The target, a DUF2288 domain-containing protein from Kangiellaceae, poses a problem of mixed chemistry. Across the helices, strands and loops of the site, leucines and isoleucines lie among charged side chains and backbone groups. A binder has to cover the greasy parts without stranding the polar ones, which give up water when buried.

Target sequence: MNKDKDSQQNDLEQKTDSFTQLTPREELVAKLNGETAIVAWKEIERFFAKGNLLLIDQDVDLINCAADLSLDNAEEIKPLIDSEKIQRMPMEFVKENCKPETEFWTVVVAPYILSQLKK

Starting binder, a nanobody (VHH): EVQVVESGGGLVQPGGSLRLSCAASGFPSTSLIIFFGWYRQAPGNQHERVAIIRLFDRTEYPDSVKGRFTISRDNAKNTGYLQMNSLKSEDTAVYYCAAGDSFSEEDGYWGQGTQVTVSS

Structure prediction before any mutation:
């Protein structure tokens, strides 16, 4: 077992810099994760009418997406917008998927509500 | 077809205020308007950006207008606004709005412009 090599390398690299600190992005992700909630359609429908409700595709990590949007990280967000994985909630989606009790994972990045259909 | 139409220009005395509007139409209803930008051009000068508002209402202003001009947007109406306070004679220009569904400002759609004249 290479215990001495692994221990020394890990100790030296981790000892001074990162054991007790999160980066600003990591802090934001933790905050957004704690603010994410399951919410029924009837509770967020008003934001759809205001143009402030976003649909996030189900294969997208909602919390990392919210962080990148909050930080205006265009490099990460542009491909998602271009592929329609982030878009204003489409009326067609609402007609096909939304009853008053339909549940979404939601997180607020003001002025928008980010929503992802819960399965 | 995407169209951008400015309104709200006019003649105002120094120290006065105007509010410009920028109505964008023709974008698909599912599109995010990435930015609204306001630009001005006085005779003989190049365009100067005086305000931009991006996704999540992030704004930028040059020092020449910072603290006097405020950009905002109404996503339900696809409309941007420029509130201009404490106007000075050097603010006299044609003001143009651009709006885009791309991160590149040069791919934006431009209006025809609205005249703002600050004179006593």
């Amino acid at each position: 077992m290479n215990k001495d090599k692994d221990s020394q390398q890990n100790d030296l690299e981790q000892k001074t810099d990162s054991f007790t600190q999160l980066t600003p992005r990591e802090e934001l992700v933790a905050k957004l994760n704690g603010e994410t909630a399951i919410v029924a359609w009837k509770e967020i429908e008003r934001f759809f009418a205001k143009g402030n409700l976003l649909l996030i595709d189900q294969d997208v990590d909602l919390i990392n997406c919210a962080a990148d949007l909050s930080l205006d990280n265009a490099e990460e967000i542009k491909p998602l917008i271009d592929s329609e994985k982030i878009q204003r909630m489409p009326m067609e989606f609402v007609k096909e998927n939304c009853k008053p009790e339909t549940e979404f994972w939601t997180v607020v990045v003001a002025p928008y509500i980010l929503s992802q259909l819960k399965k | 077809e995407v169209q951008v139409v400015e309104s709200g220009g006019g003649l105002v005395q120094p120290g006065g205020s105007l509010r410009l509007s920028c109505a964008a139409s023709g974008f698909p209803s599912t599109s995010l308007i990435i930015f609204f930008g306001w630009y001005r051009q006085a005779p003989g000068n190049q365009h100067e950006r005086v305000a931009i508002i991006r996704l999540f209402d992030r704004t930028e202003y040059p020092d020449s207008v910072k603290g006097r001009f405020t950009i905002s947007r109404d996503n339900a109406k696809n409309t941007g606004y420029l509130q201009m306070n404490s106007l000075k004679s050097e603010d006299t220009a044609v003001y143009y709005c651009a709006a885009g569904d791309s991160f590149s400002e040069e791919d934006g759609y431009w209006g025809q412009g609205t005249q703002v004249t600050v004179s006593s």

Residues are numbered sequentially along each chain, not by an antibody scheme. All structures and effects described here come from computation rather than experiment.

In the starting model, the binder's CDR1 loop runs alongside target R88, CDR2 reaches target L69, D72 and Y112, and CDR3 rests on the target helix bearing A74 and I81. Each design is compared with its parent, the best design up to that point.

## Design 1: Two smaller side chains

What happens when F56T+F103V removes aromatic rings from CDR2 and CDR3? The pair is favored by the calculation and becomes the parent. T56 keeps target L69 but gives up V109 and Y112, while V103 trades target I81 for E75. Elsewhere, binder L32 gains contact with target I86 and Q87. Smaller side chains may let CDR1 settle closer, though neither substitution can be credited alone.

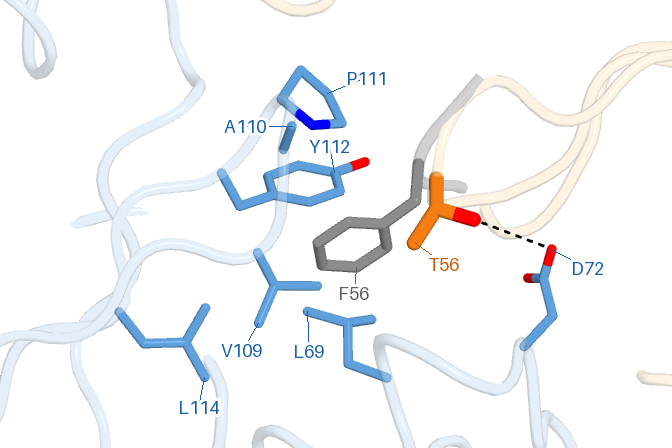
F56T near target L69, V109 and Y112, with the old side chain gray, the new one orange and target residues blue. These views use one predicted model apiece and draw its polar contacts as dashes; some don't hold up in repeat predictions, and the text doesn't count them.

## Design 2: A ring and an amide

Does L32F+R58N, which enlarges a CDR1 residue and removes a CDR2 charge, help? It is predicted to impair binding severely. R58 forms a salt bridge with target D72 and hydrogen bonds to the backbone of S70 and L71, whereas the shorter, neutral asparagine manages only a hydrogen bond to D72. F32 still finds hydrophobic partners, so losing arginine is the more visible cost.

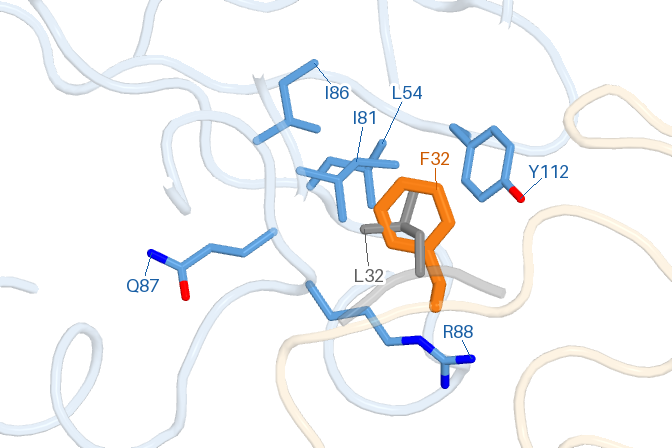
L32F among target L54, I81, I86 and R88.

## Design 3: Positions 29, 55 and 58

How does S29F+L55V+R58N fare across CDR1 and CDR2? It underperforms badly in silico. None of the new residues holds a stable contact. The binder loses L55's packing against target L69 and its backbone hydrogen bond to Y112, as well as the salt bridge to target D72. Binder L32 also leaves target I86 and Q87, suggesting that the disturbance spreads.

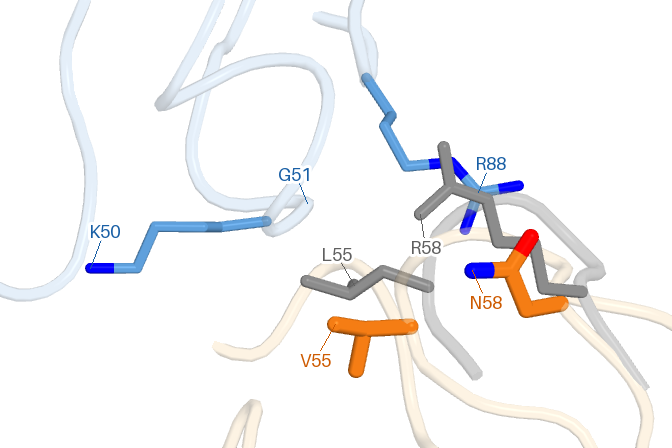
L55V+R58N with target K50, G51 and R88, the old binder superimposed on the new pose.

## Design 4: An isomer and a returning ring

What of L32I+V103F, which shifts a branch point in CDR1 and restores phenylalanine in CDR3? This design is predicted to improve binding, and both substitutions carry forward. I32 adds target I81 to its contacts with L54, I86 and Q87. F103 leaves target E75 and picks up I77 and I81. Together they plausibly cover the helix's hydrophobic face better, even though binder I34 loses contact there.

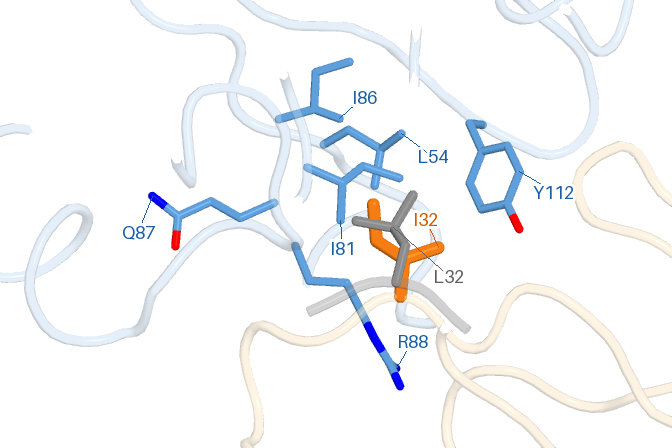
L32I beside target L54, I81, I86 and Q87.

## Design 5: Positions 32 and 58 on a new parent

Does I32F+R58N suit this background? The calculation strongly disfavors it. F32 touches the same target residues as isoleucine, but N58 only grazes target D72, with no salt bridge or hydrogen bond to S70. Binder F103 also slips from target I77. As in design 2, the missing arginine is a likely cause, but the ring at 32 may share the blame.

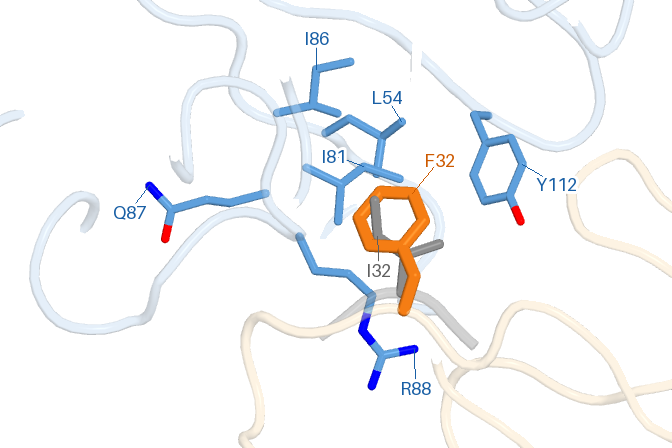
I32F surrounded by target L54, I81, I86 and Q87.

## Design 6: Glycines and a phenylalanine

What does I33G+L55F+R58G do to CDR1 and CDR2? Predicted binding is greatly impaired. F55 preserves leucine's contacts with target L69 and Y112, and position 33 stays peripheral. G58, however, has no side chain to reach target D72, and binder T30 loses its backbone pairing with target R88. Glycine's flexibility may also loosen both loops.

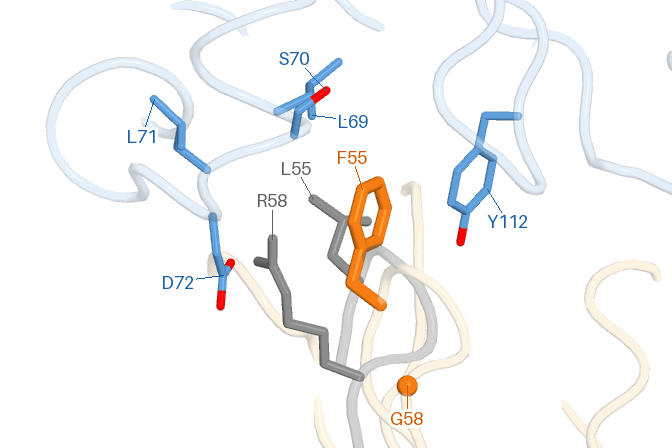
L55F+R58G near target L69, S70, D72 and Y112.

## Design 7: Trimming 54 and 103

How does the binder respond to R54G+F103S, in CDR2 and CDR3? It underperforms the parent in silico. Binder position 54 has no lasting target contact either way, so any effect there is probably indirect. Small, polar S103 gives up the ring's packing against target A74, I77, K78 and I81. Binder S102 gains a hydrogen bond to target D82 and contact with I81, apparently too little to compensate.

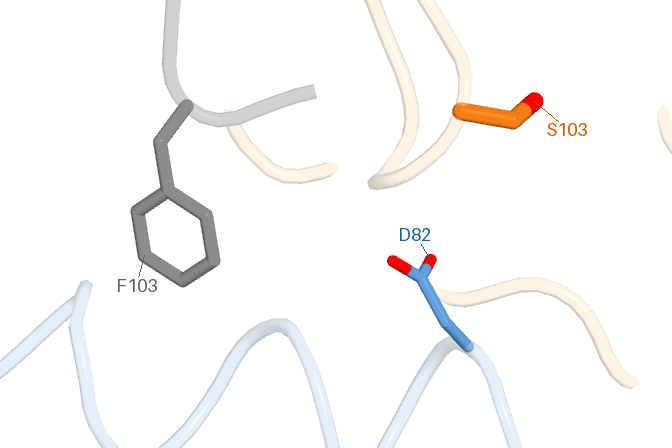
F103S near target D82, the old binder superimposed on the new pose.

## Design 8: Histidine in CDR3

Is S31M+I33V+F103H, with two CDR1 changes and a different CDR3 ring, an advance? It is heavily disfavored by the calculation. M31 keeps the backbone hydrogen bond to target R88 and adds contact with I81, while V33 remains marginal. H103 retains only target A74 from phenylalanine's partners. A smaller, more polar ring probably suits the helix's isoleucines poorly.

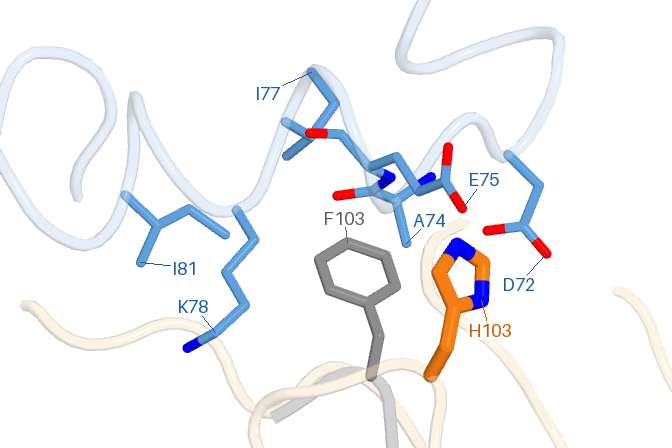
F103H by target A74, I77, K78 and I81.

## Design 9: Tyrosine and glutamine

What follows from S31Y+R58Q in CDR1 and CDR2? The pair is predicted to impair binding. Y31 leans on target I81 but loses the backbone hydrogen bond to R88. Glutamine is long and polar yet uncharged, and Q58 only brushes target S70 and D72. The added hydrophobic contact seems not to repay these polar losses.

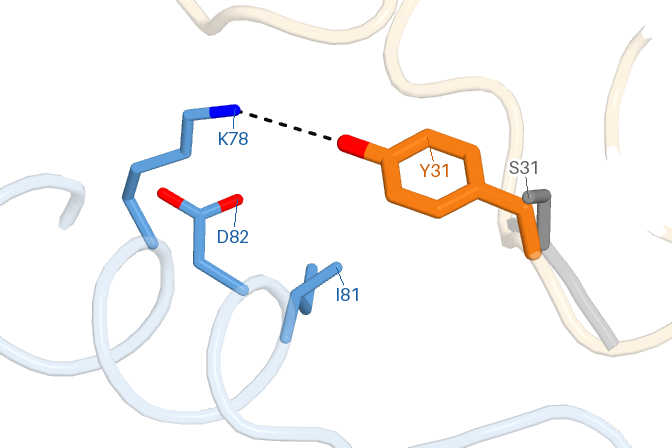
S31Y next to target K78, I81 and D82.

## Design 10: Shifting the charge

How does S29D+I33V+R58F, which makes the binder more negative, compare? It falls far behind the parent in silico. In CDR1, D29 and V33 hardly engage target R88, so the new carboxylate earns no salt bridge. In CDR2, F58 finds no stable partner. Bulk alone appears unable to replace arginine's charge and hydrogen bond donors.

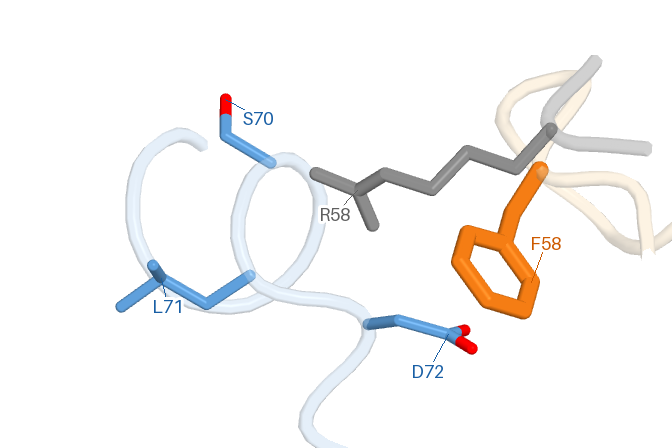
R58F with target S70, L71 and D72.

## Design 11: Moving a proline

What comes of P28S+I34F+T56P, which removes a proline from CDR1, adds an aromatic ring there and puts a proline in CDR2? The calculation favors it, making it the new parent. F34 reaches target L69, I77 and I81, where isoleucine only skimmed I81. P56 nestles against target S70, V109 and A110, replacing threonine's hydrogen bond to D72. S28 stays at the fringe.

The backbone bonding changes too. Binder D57 pairs with target A110, and binder I33 bonds to target Y112 as binder L55 stops doing so. Proline may hold CDR2 in a helpful shape while the ring fills a hydrophobic gap, but their effects are not separated.

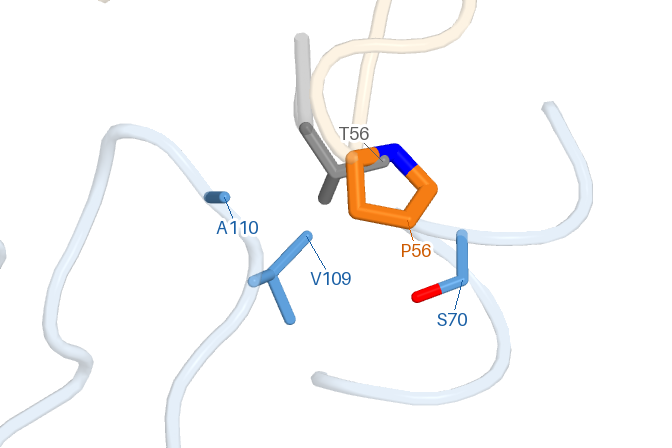
T56P against target S70, V109 and A110, the old binder superimposed on the new pose.

## Design 12: Aromatics at 32 and 55

What is the effect of I32W+L55Y in CDR1 and CDR2? It is strongly disfavored, and the calculation cannot place the binder reliably. In the parent, both residues touch target Y112, and I32 also sits against target L54, I86 and Q87. Two large rings might crowd this region, but there are no trustworthy new contacts to show it.

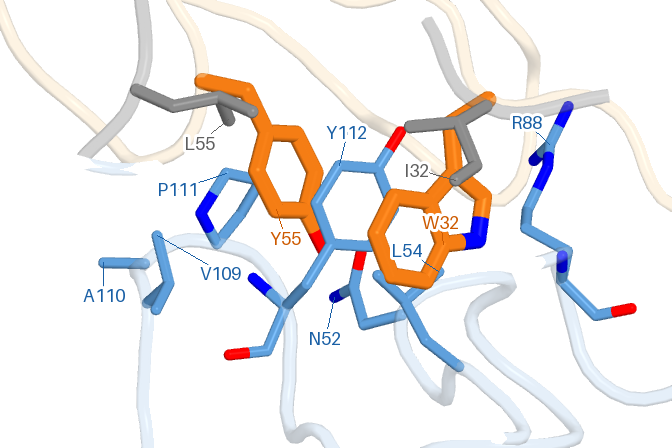
I32W+L55Y superimposed on the parent's pose, near target L54, R88 and Y112.

## Design 13: Aliphatics at 31 and 56

Does S31I+P56L, adding branched hydrocarbon to CDR1 and CDR2, pay off? This design underperforms in silico. I31 loses the backbone hydrogen bond to target R88. L56 keeps target S70 and V109 but exchanges A110 for Y112, while binder I32 and I33 both let go of that tyrosine. The longer side chain may be displacing CDR1 from it.

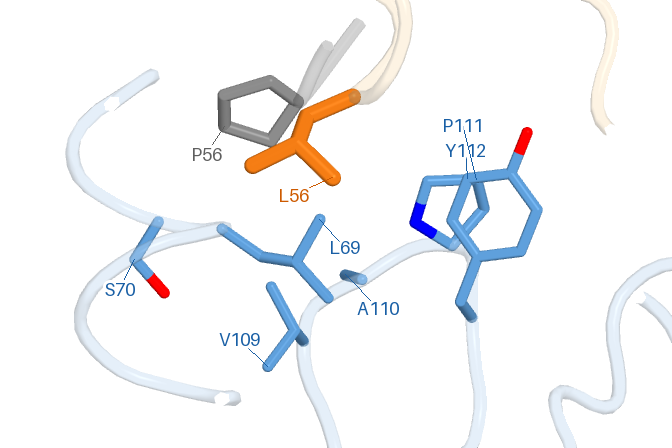
P56L near target S70, V109, A110 and Y112, the old binder superimposed on the new pose.

## Design 14: Revisiting CDR1

What if I32L+F34I returns two CDR1 residues to their starting identities? Binding is predicted to be impaired. I34 scarcely reaches target I81 and leaves L69 and I77, while L32 swaps target I86, Q87 and Y112 for I81 and R88. Backbone hydrogen bonds from binder S31 and I33 also disappear. This supports I32 and F34 as a pair, without showing which matters more.

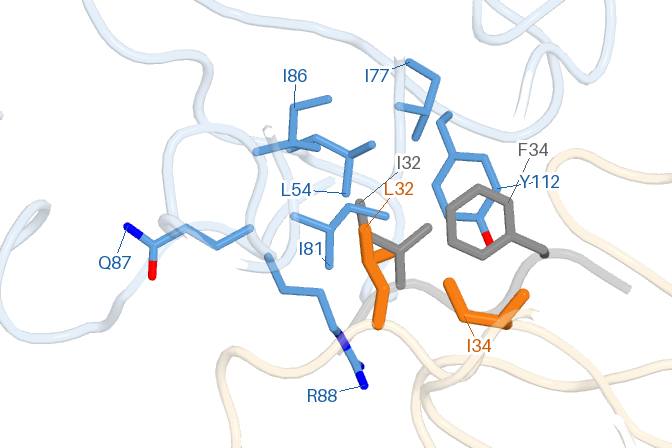
I32L+F34I among target L54, I77, I81, I86 and Y112.

## Design 15: Redistributing the rings

How does F34L+P56Y+D57W, shifting aromatic bulk from CDR1 to CDR2, turn out? It underperforms by a wide margin in silico. L34 holds only target I81. Y56 spreads over target L69, S70, V109 and Y112, but W57 loses the backbone pairing with target A110. As with leucine at 56, binder I32 and I33 release target Y112, which again hints at crowding.

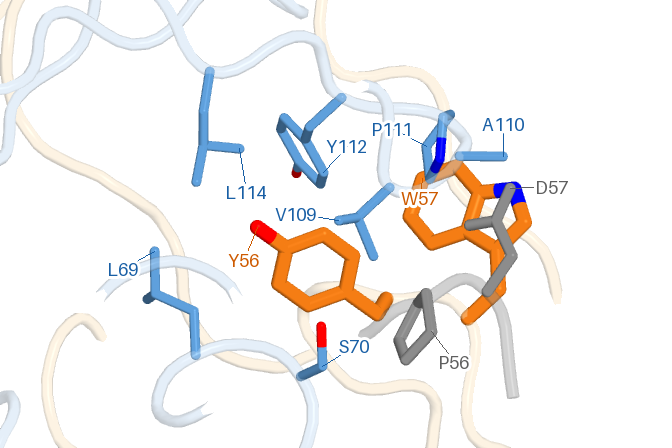
P56Y+D57W beside target L69, V109, A110, P111 and Y112.

## Design 16: Tryptophan and isoleucine

What does S31W+F103I achieve by adding a ring to CDR1 and taking one from CDR3? It is predicted to impair binding sharply. W31 keeps the backbone hydrogen bond to target R88 and gains I81 and D82. But where the parent's F103 spans target L69, D72, N73, A74 and I77, isoleucine touches only A74, and binder F34 loses target L69 too. Hydrophobicity without the ring's reach seems insufficient in this parent.

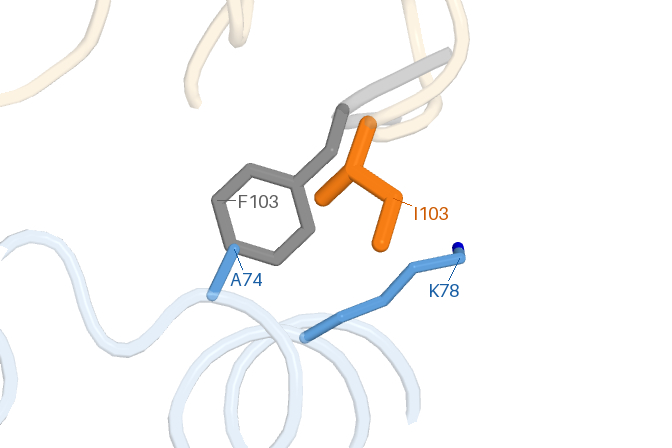
F103I near target A74 and K78, the old binder superimposed on the new pose.

## What the target asks for

The best design overall is design 11, which far outperforms the starting nanobody in silico and has a confidently modelled interface. Its net changes are P28S+L32I+I34F+F56P.

Final sequence: EVQVVESGGGLVQPGGSLRLSCAASGFSSTSIIFFFGWYRQAPGNQHERVAIIRLPDRTEYPDSVKGRFTISRDNAKNTGYLQMNSLKSEDTAVYYCAAGDSFSEEDGYWGQGTQVTVSS

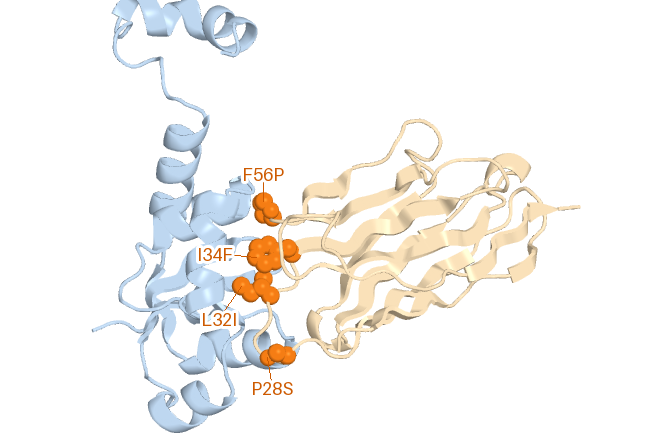
The whole final complex, with the target pale blue, the binder pale orange and side chains that differ from the start as orange spheres.

Because substitutions always come in groups, preferences at single positions are inferences. The predictions favor a hydrophobic center with isoleucine at binder 32, against target L54 and I86, and phenylalanines at 34 and 103, over target L69 and I77. Valine at 103 appears in an early improvement, but designs with serine, histidine or isoleucine there all lose ground.

Around that center, they favor a compact residue at binder 56, with proline in the best design, and arginine at 58 to pair with target D72. Every design that replaces this arginine is disfavored. Backbone hydrogen bonds link binder T30 and S31 to target R88, binder I33 to target Y112, and binder D57 to target A110. The binder's framework residues N75, A76 and N78, never varied, add further hydrogen bonds.

The calculations argue against aromatics at 32, bulky residues at 31 or 56, and smaller side chains at 34. They favor covering the hydrophobic patch with side chains that fit, while keeping the salt bridge and backbone hydrogen bonds intact.